An arginine, the only residue of the site contributed by a strand, lay among the loops and short helices of the target, a Knr4/Smi1-like domain-containing protein from Ensifer. Against this surface stood a 76-residue minibinder that made contact through two helices. All structures and binding effects described here came from calculation, not experiment.

Target sequence: MSKQGVGHHVIVWRRGCKVRLVENPMMSEITQLLDLDRANELSSLQPVSEIVAVRIATRHPSISKQYFEFIRAVGVGSTTRDFYIYEPEPASSVEQHPSFQLYQSASYRALSGPRPEGHPIPADAVAIADSGASWRYCLCPSLGEGVYCLDMAGPTFEPEADDFLSFVANTVCVN

Starting binder: MKGLSIEEIIEVKIEITEENIEEIIKYIKQTEELIEELEDDPASAHKVHQYKKELKNMQAMLEKVKANLKKSKKML

The predicted pose of the binder on its target:
């Protein structure tokens, strides 16, 4: 997929001297991501309203800029393949799930065999996506720009992607 | 070490397995109640999806544990 011929960017390119200034590099990356979404899986997402965006920015001032711009431009909700992207929720809220309590119980550990030692869930971690398995995909501003996989069955909290747009390209969308 | 018979070992295993079944049933019931509470709220759609998949996994686990109990009881 070539960047040539993309909407108002083509108009800017044709003027030459204005082309050297990319107005919003983040929107260029998001546009490229949408072009790579060959199965159109992201088309069912709905952009958050400006009121919701202000609320998120107020509650999470250090949240990933890539994630924030994505939910404003592309959106939240269910993809066409039942992957959910949503507004930030405390990652520690998984501790209230009955399945989390079962996974930590002696009964489950006896049935499942040896498991890695669990990791504490970081205090500033927020869940922003999942597909309904025992995993929650999280941002954690104190750890940088990456996306992390919180596995309730540990629990474990391991790197998933270097940044949010890489996460969407490699984990959310079909490769 | 005490001389626990094979039958006594199996009986202890049966009791532990029955306790595990009761615990799984408790968590299934709690999950069903969460689904019922949230299923008509569109803002909770992803949570309902999460709980429904978690419920399915717990139900599969329950059937596996019940099969193990049946095998243990046949050893007596």
């Amino acid at each position: 997929m070539s960047k040539q011929g993309v909407g108002h960017h083509v108009i800017v390119w044709r003027r030459g001297c204005k082309v050297r200034l990319v107005e919003n590099p983040m929107m260029s990356e998001i546009t490229q991501l949408l072009d790579l979404d060959r199965a159109n899986e992201l088309s069912s997402l709905q952009p958050v309203s400006e009121i919701v965006a202000v609320r998120i920015a107020t509650r999470h001032p250090s949240i990933s800029k890539q994630y924030f711009e994505f939910i404003r431009a592309v959106g939240v909700g269910s993809t066409t393949r039942d992957f959910y992207i949503y507004e930030p929720e405390p990652a520690s809220s998984v501790e209230q799930h009955p399945s989390f309590q079962l996974y930590q119980s002696a009964s489950y550990r006896a049935l499942s065999g040896p498991r890695p030692e669990g990791h504490p869930i970081p205090a500033d971690a927020v869940a922003i996506a999942d597909s309904g398995a025992s995993w929650r995909y999280c941002l954690c501003p104190s750890l940088g720009e990456g996306v992390y996989c919180l596995d309730m069955a540990g629990p474990t909290f391991e790197p998933e992607a270097d940044d949010f747009l890489s996460f969407v390209a490699n984990t959310v969308c079909v490769n | 070490m005490k001389g626990l018979s094979i039958e006594e070992i199996i009986e202890v295993k049966i009791e532990i397995t029955e306790e595990n079944i009761e615990e799984i049933i408790k968590y299934i019931k709690q999950t069903e109640e969460l689904i019922e509470e949230l299923e008509d709220d569109p803002a909770s759609a992803h949570k309902v999806h999460q709980y429904k998949k978690e419920l399915k996994n717990m139900q599969a686990m329950l059937e596996k544990v019940k099969a193990n109990l049946k095998k243990s009881k046949k050893m007596l």

The first design combined the binder swaps Asn20Met, Glu54Trp and Met58Gln, and predicted affinity fell sharply. In the starting binder, Glu54 on the second helix had formed a salt bridge with the target's Arg136 and hydrogen bonds to His97 and Ser99, a network tryptophan could hardly reproduce. Asn20 had bonded to target Ser107, and Met58 had rested on Leu102. The variant could not be placed reliably.

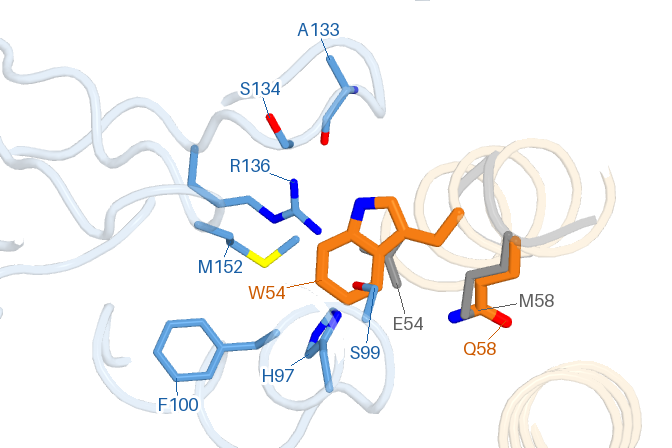
Glu54Trp and Met58Gln overlaid on the parent pose near His97, Ser99 and Arg136, with old side chains gray, new ones orange and target residues blue. Each close-up shows one of several predicted models, with close polar atoms joined by dashes; the text counts only contacts that most of the models share.

Glu23Ser, Leu34Lys and Glu54Ile made a much poorer predicted binder, with no dependable pose. On the first helix, Glu23 had bonded to target Ser107 and Leu34 had lain against Pro98. Isoleucine at 54 offered neither charge nor hydrogen bonding, though any of the swaps could have contributed.

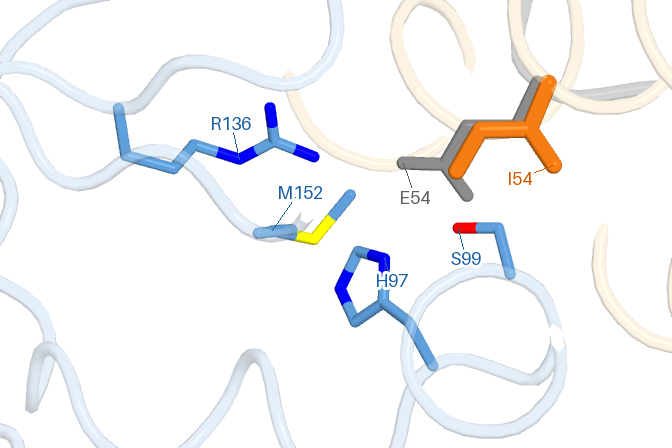
Glu54Ile overlaid on the parent pose beside target His97, Ser99 and Arg136.

With Glu23Val, Tyr27Glu, Lys53Arg and Glu54Lys, the modelled interaction became far weaker and its geometry uncertain. Binder Tyr27 had covered target Pro98, Gln101 and Leu102, while Lys53 had bonded to the backbone of Ser131. Reversing the charge that faced Arg136 was one plausible cause.

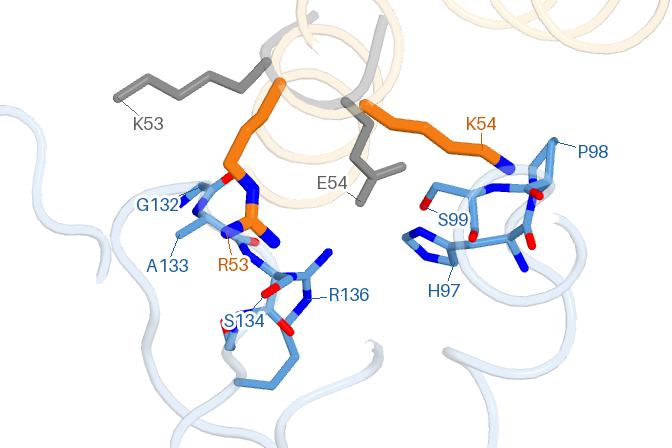
Glu54Lys and Lys53Arg overlaid on the parent pose near target Ser99, Gly132 and Arg136.

Lys13Leu, Asn20Phe and Met61Ile together raised predicted affinity greatly. On the first helix, Phe20 gave up the asparagine's hydrogen bond to Ser107 but spread across target Leu102, Ser107, Tyr108 and Leu111. Binder Ile16 also settled onto Leu111, which Leu13 grazed. Ile61 left the methionine's contacts with Leu102 and Tyr108 and only brushed Tyr103. Covering this largely nonpolar patch with an aromatic ring probably drove the gain, although the swap was never tested alone. This design became the parent sequence.

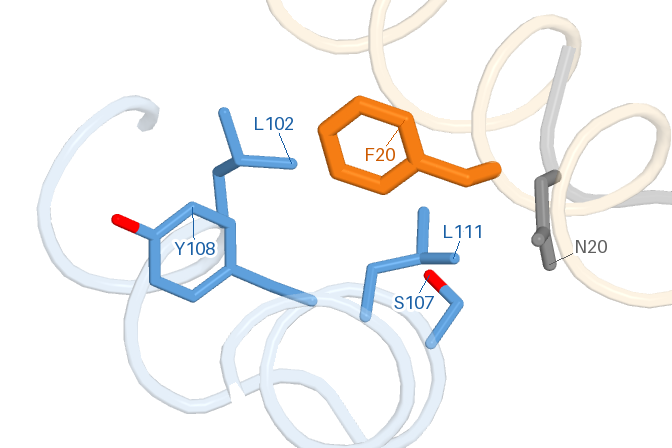
Asn20Phe among target Leu102, Ser107, Tyr108 and Leu111.

A design carrying Glu23Tyr, Thr31Val and His46Phe badly underperformed the parent sequence in silico and yielded no trustworthy complex. Binder His46 had lain against target Tyr84 and Tyr86 while bonding to Glu89; phenylalanine could supply a ring but no such bond. The Glu23 link to Ser107 was also at stake, whereas Thr31 had scarcely reached Pro98.

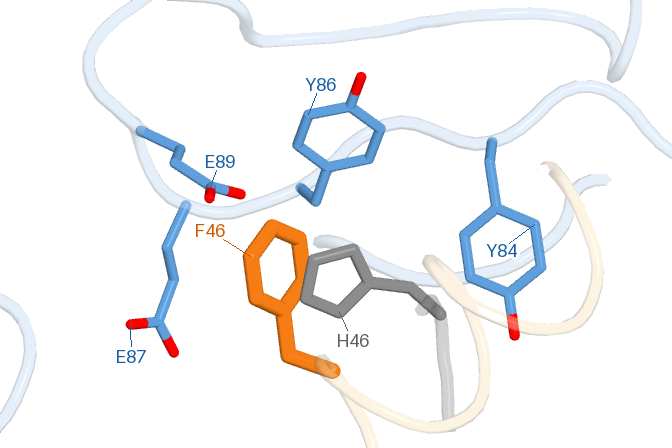
His46Phe near target Tyr84, Tyr86 and Glu89.

Predicted affinity also dropped steeply with Glu23Gln and Met58Arg, leaving the binding mode unresolved. Binder Met58 had sat against target Ser99 and Leu102, where a charged guanidinium may have been costly to bury. Glutamine at 23 could still hydrogen-bond in principle, but lacked the original charge.

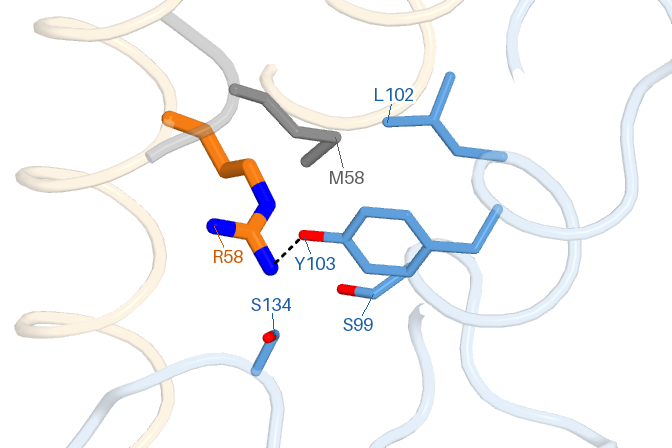
Met58Arg near target Ser99, Leu102 and Tyr103.

The swaps Glu23Met, Ile24Gly and Glu54Asp gave a far weaker modelled interaction, again without a credible pose. Aspartate kept the charge at 54 but was perhaps too short to span target His97, Ser99 and Arg136. Glycine, which tends to destabilize helices, removed the side chain that had met Leu102, and methionine was a poor substitute for the carboxylate facing Ser107.

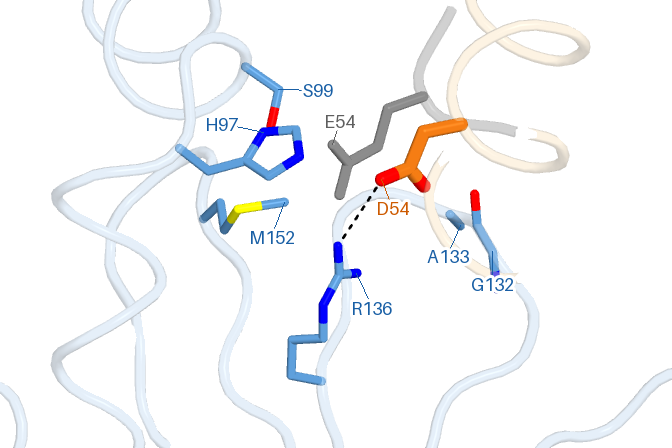
Glu54Asp near target His97, Ser99 and Arg136.

Glu19Gln with Glu23Asp produced a better predicted binder. Asp23 preserved the hydrogen bond to target Ser107, and Gln19 lightly touched the same serine, where Glu19 had made no lasting contact. The contacts changed too little to explain the gain, though a shorter acid might have paid less entropy for the same bond. Both swaps entered the parent sequence.

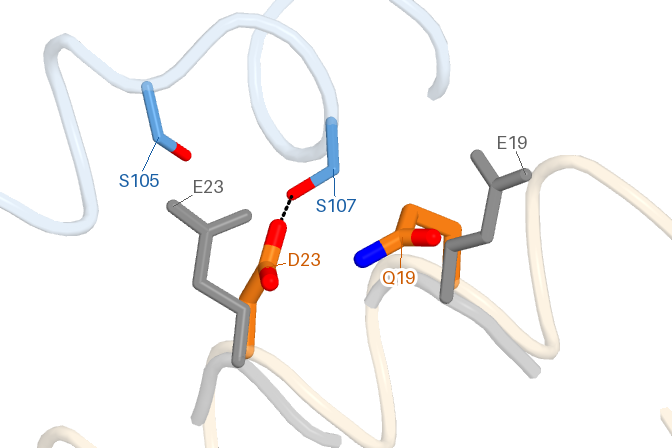
Glu23Asp and Glu19Gln near target Ser105 and Ser107.

When Gln50Arg and Glu54Arg were introduced, the modelled interaction weakened drastically and no reliable placement emerged. Binder Gln50 had bonded to target Tyr86 and Asp130 and leaned on Arg136, the salt-bridge partner of Glu54. Crowding more arginines around that positive charge was probably repulsive.

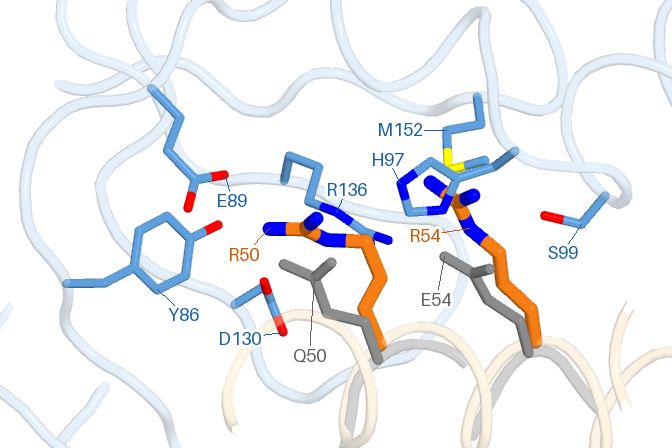
Glu54Arg and Gln50Arg overlaid on the parent pose near target Tyr86, Asp130 and Arg136.

Glu22Lys, Tyr27Lys, Lys47His and Lys53Ala left predicted affinity essentially unchanged. Lys27 retained the tyrosine's contact with target Pro98 and Leu102 and added a hydrogen bond to Gln101. His47 gained a bond to Glu89 as His46 lost its own. Ala53 still touched Gly132 but could not bond to the Ser131 backbone, and position 22 stayed clear of the target. Gains and losses may have cancelled, and the parent sequence was kept.

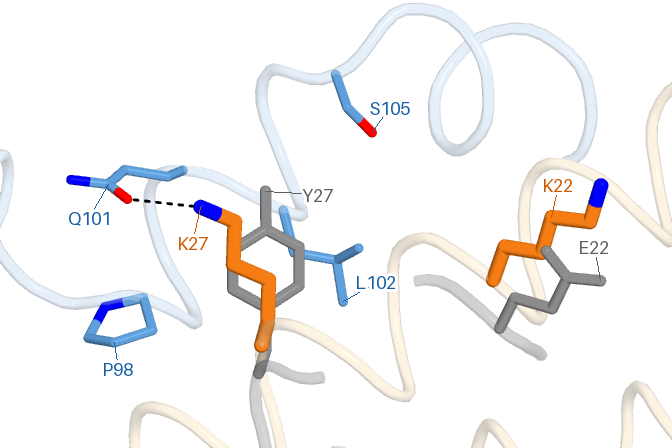
Tyr27Lys and Glu22Lys, with target Pro98, Gln101 and Leu102.

Leu13Phe, His49Ser and Tyr51Glu underperformed by a wide margin in silico. Locally they looked reasonable: Phe13 pressed more fully on target Leu111, while Ser49 and Glu51 added hydrogen bonds to Tyr84 and His97, which their predecessors had simply rested against. Binder Gln19 also drew closer to Ser107. However, Leu34 lost Pro98, His46 lost its bond to Glu89, and Gln50 slipped off Arg136. The new bonds apparently did not make up for the smaller side chains and disturbed packing.

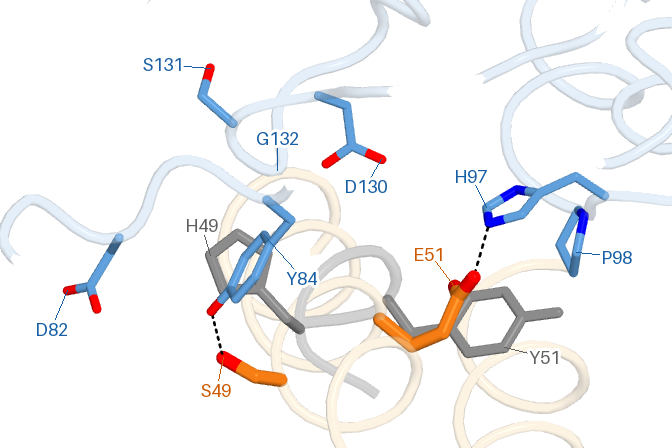
His49Ser and Tyr51Glu near target Tyr84 and His97.

Predicted affinity increased with Ile9Gln, Tyr27Lys, Ser44Pro and Asn57Glu. Lys27 again lay along target Pro98 and Leu102 and bonded to Gln101. On the second helix, Glu57 kept the asparagine's bond to Tyr103 and reached Ser134 as well, although Lys53 lost its bond to the Ser131 backbone. Gln9 and the loop residue Pro44 made no persistent target contact. Because Lys27 had already appeared in a neutral design, the longer reach of Glu57 was an attractive but unproven explanation. All four swaps passed into the parent sequence.

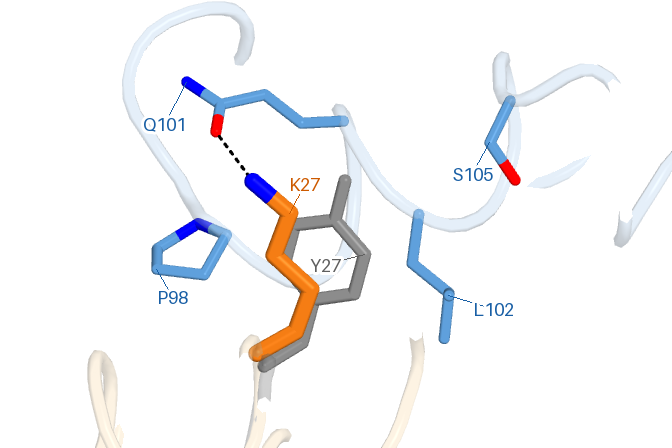
Tyr27Lys beside target Pro98, Gln101 and Leu102.

Pairing Asp23Pro with Lys27Tyr made a far poorer predicted binder whose pose was indeterminate. Tyrosine had served at 27 in earlier parents, so suspicion fell on proline, which removed the side chain bonded to target Ser107 and could have distorted the first helix.

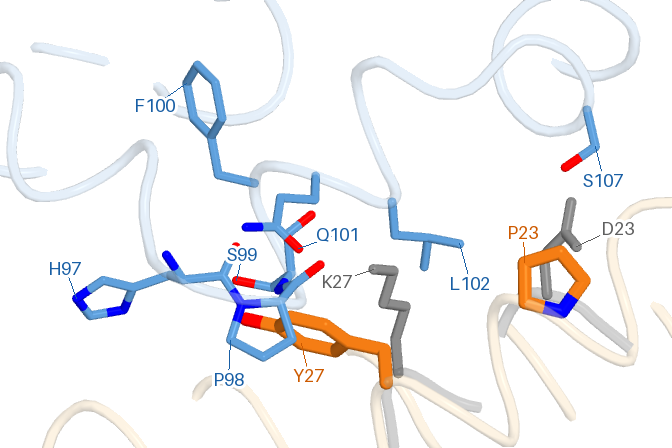
Lys27Tyr and Asp23Pro overlaid on the parent pose near target Pro98, Gln101, Leu102 and Ser107.

The modelled interaction got weaker with Ala45Val, Gln50Arg and Tyr51Phe. Arg50 kept the bond to target Tyr86 and formed salt bridges with Glu89 and Asp130, but brought its charge close to Arg136. Meanwhile, binder Lys47 lost its own salt bridge to Glu89, and Glu54 packed less closely on Ser99. Phe51 stayed on His97, and Val45 lost the alanine's faint contact with Tyr84. Repulsion and competition for Glu89 may have outweighed the new ion pairs.

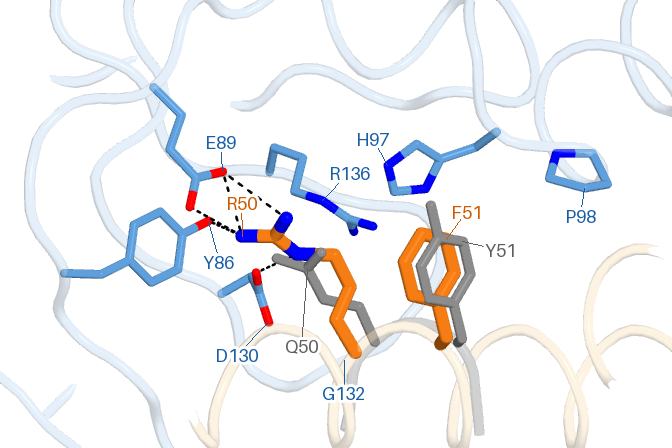
Gln50Arg and Tyr51Phe near target Glu89, His97, Asp130 and Arg136.

A design with Lys27Ser, His49Lys and Glu54Ser showed decreased predicted affinity. Ser54 still bonded to target Ser99 but lost His97 and Arg136. Ser27 dropped the bond to Gln101 and only skimmed Pro98 and Leu102, and binder Glu57 let go of Tyr103 and Ser134. Lys49 gained a salt bridge to Asp82, Lys53 recovered its Ser131 bond and Gln19 met Ser107, but these seemingly could not offset the shortened side chains.

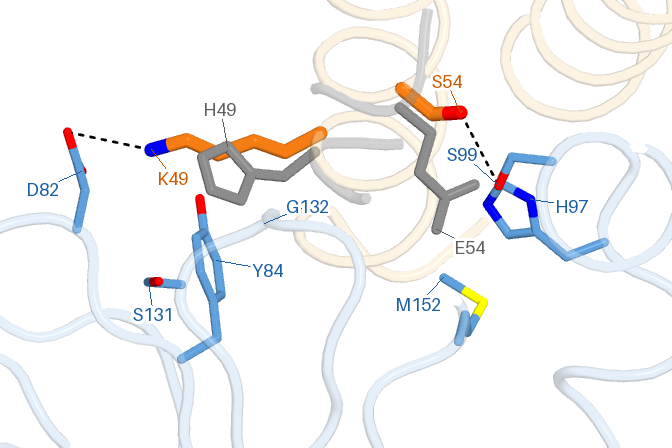
Glu54Ser and His49Lys near target Asp82, Tyr84, His97 and Ser99.

His49Asn, Gln50Tyr and Met58Ala greatly weakened the modelled interaction, and no convincing complex was obtained. Asparagine removed the ring that had lain on target Tyr84 and Ser131, and alanine withdrew most of the side chain covering Ser99 and Leu102. Tyrosine may also have been too bulky for the glutamine's place among Tyr86, Asp130 and Arg136.

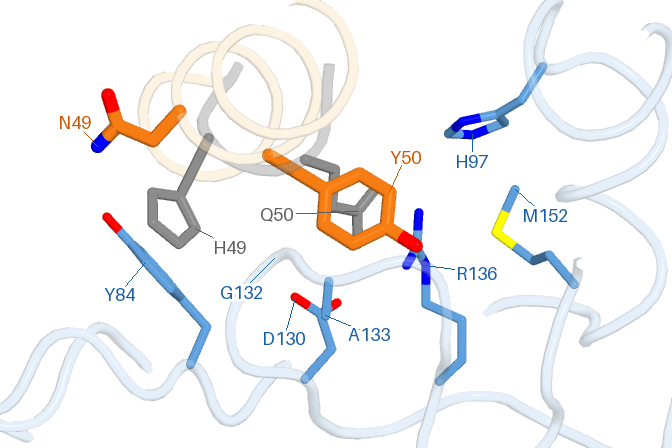
Gln50Tyr and His49Asn overlaid on the parent pose near target Tyr84, Asp130 and Arg136.

The best design overall was therefore the parent sequence carrying Ile9Gln, Lys13Leu, Glu19Gln, Asn20Phe, Glu23Asp, Tyr27Lys, Ser44Pro, Asn57Glu and Met61Ile. It was a far better predicted binder than the starting design, and its interface was modelled with confidence.

Final binder: MKGLSIEEQIEVLIEITEQFIEDIIKKIKQTEELIEELEDDPAPAHKVHQYKKELKEMQAILEKVKANLKKSKKML

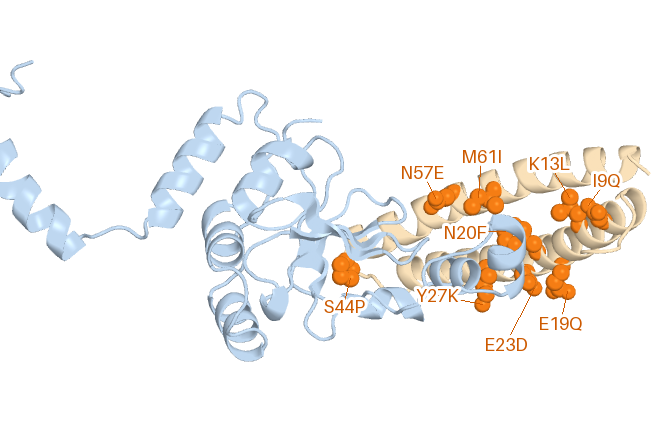
The final complex, with the target pale blue, the binder pale orange and side chains that differed from the start as orange spheres.

On the binder's first helix, the predictions favored nonpolar cover for the target's Leu102, Tyr108 and Leu111, supplied by an aromatic ring at 20 flanked by Ile16 and Ile24. They also favored an acid at 23 for Ser107, and a long side chain at 27 that, with Gln30 and Leu34, lay against Pro98.

On the second helix, they favored precise polar matching. Glutamate at 54 joined target His97, Ser99 and Arg136, and every design that replaced it fared worse, albeit always with other swaps present. Neutral Gln50 suited Tyr86 and Asp130, Glu57 reached Tyr103 and Ser134, and His46 and Lys47 engaged Glu89. Rings at 49 and 51 rested on Tyr84 and His97, and Met58 on Leu102. The features to avoid, as far as combined swaps could show, were positive charge beside Arg136, proline or glycine within the first helix, and new polar contacts bought at the expense of existing packing.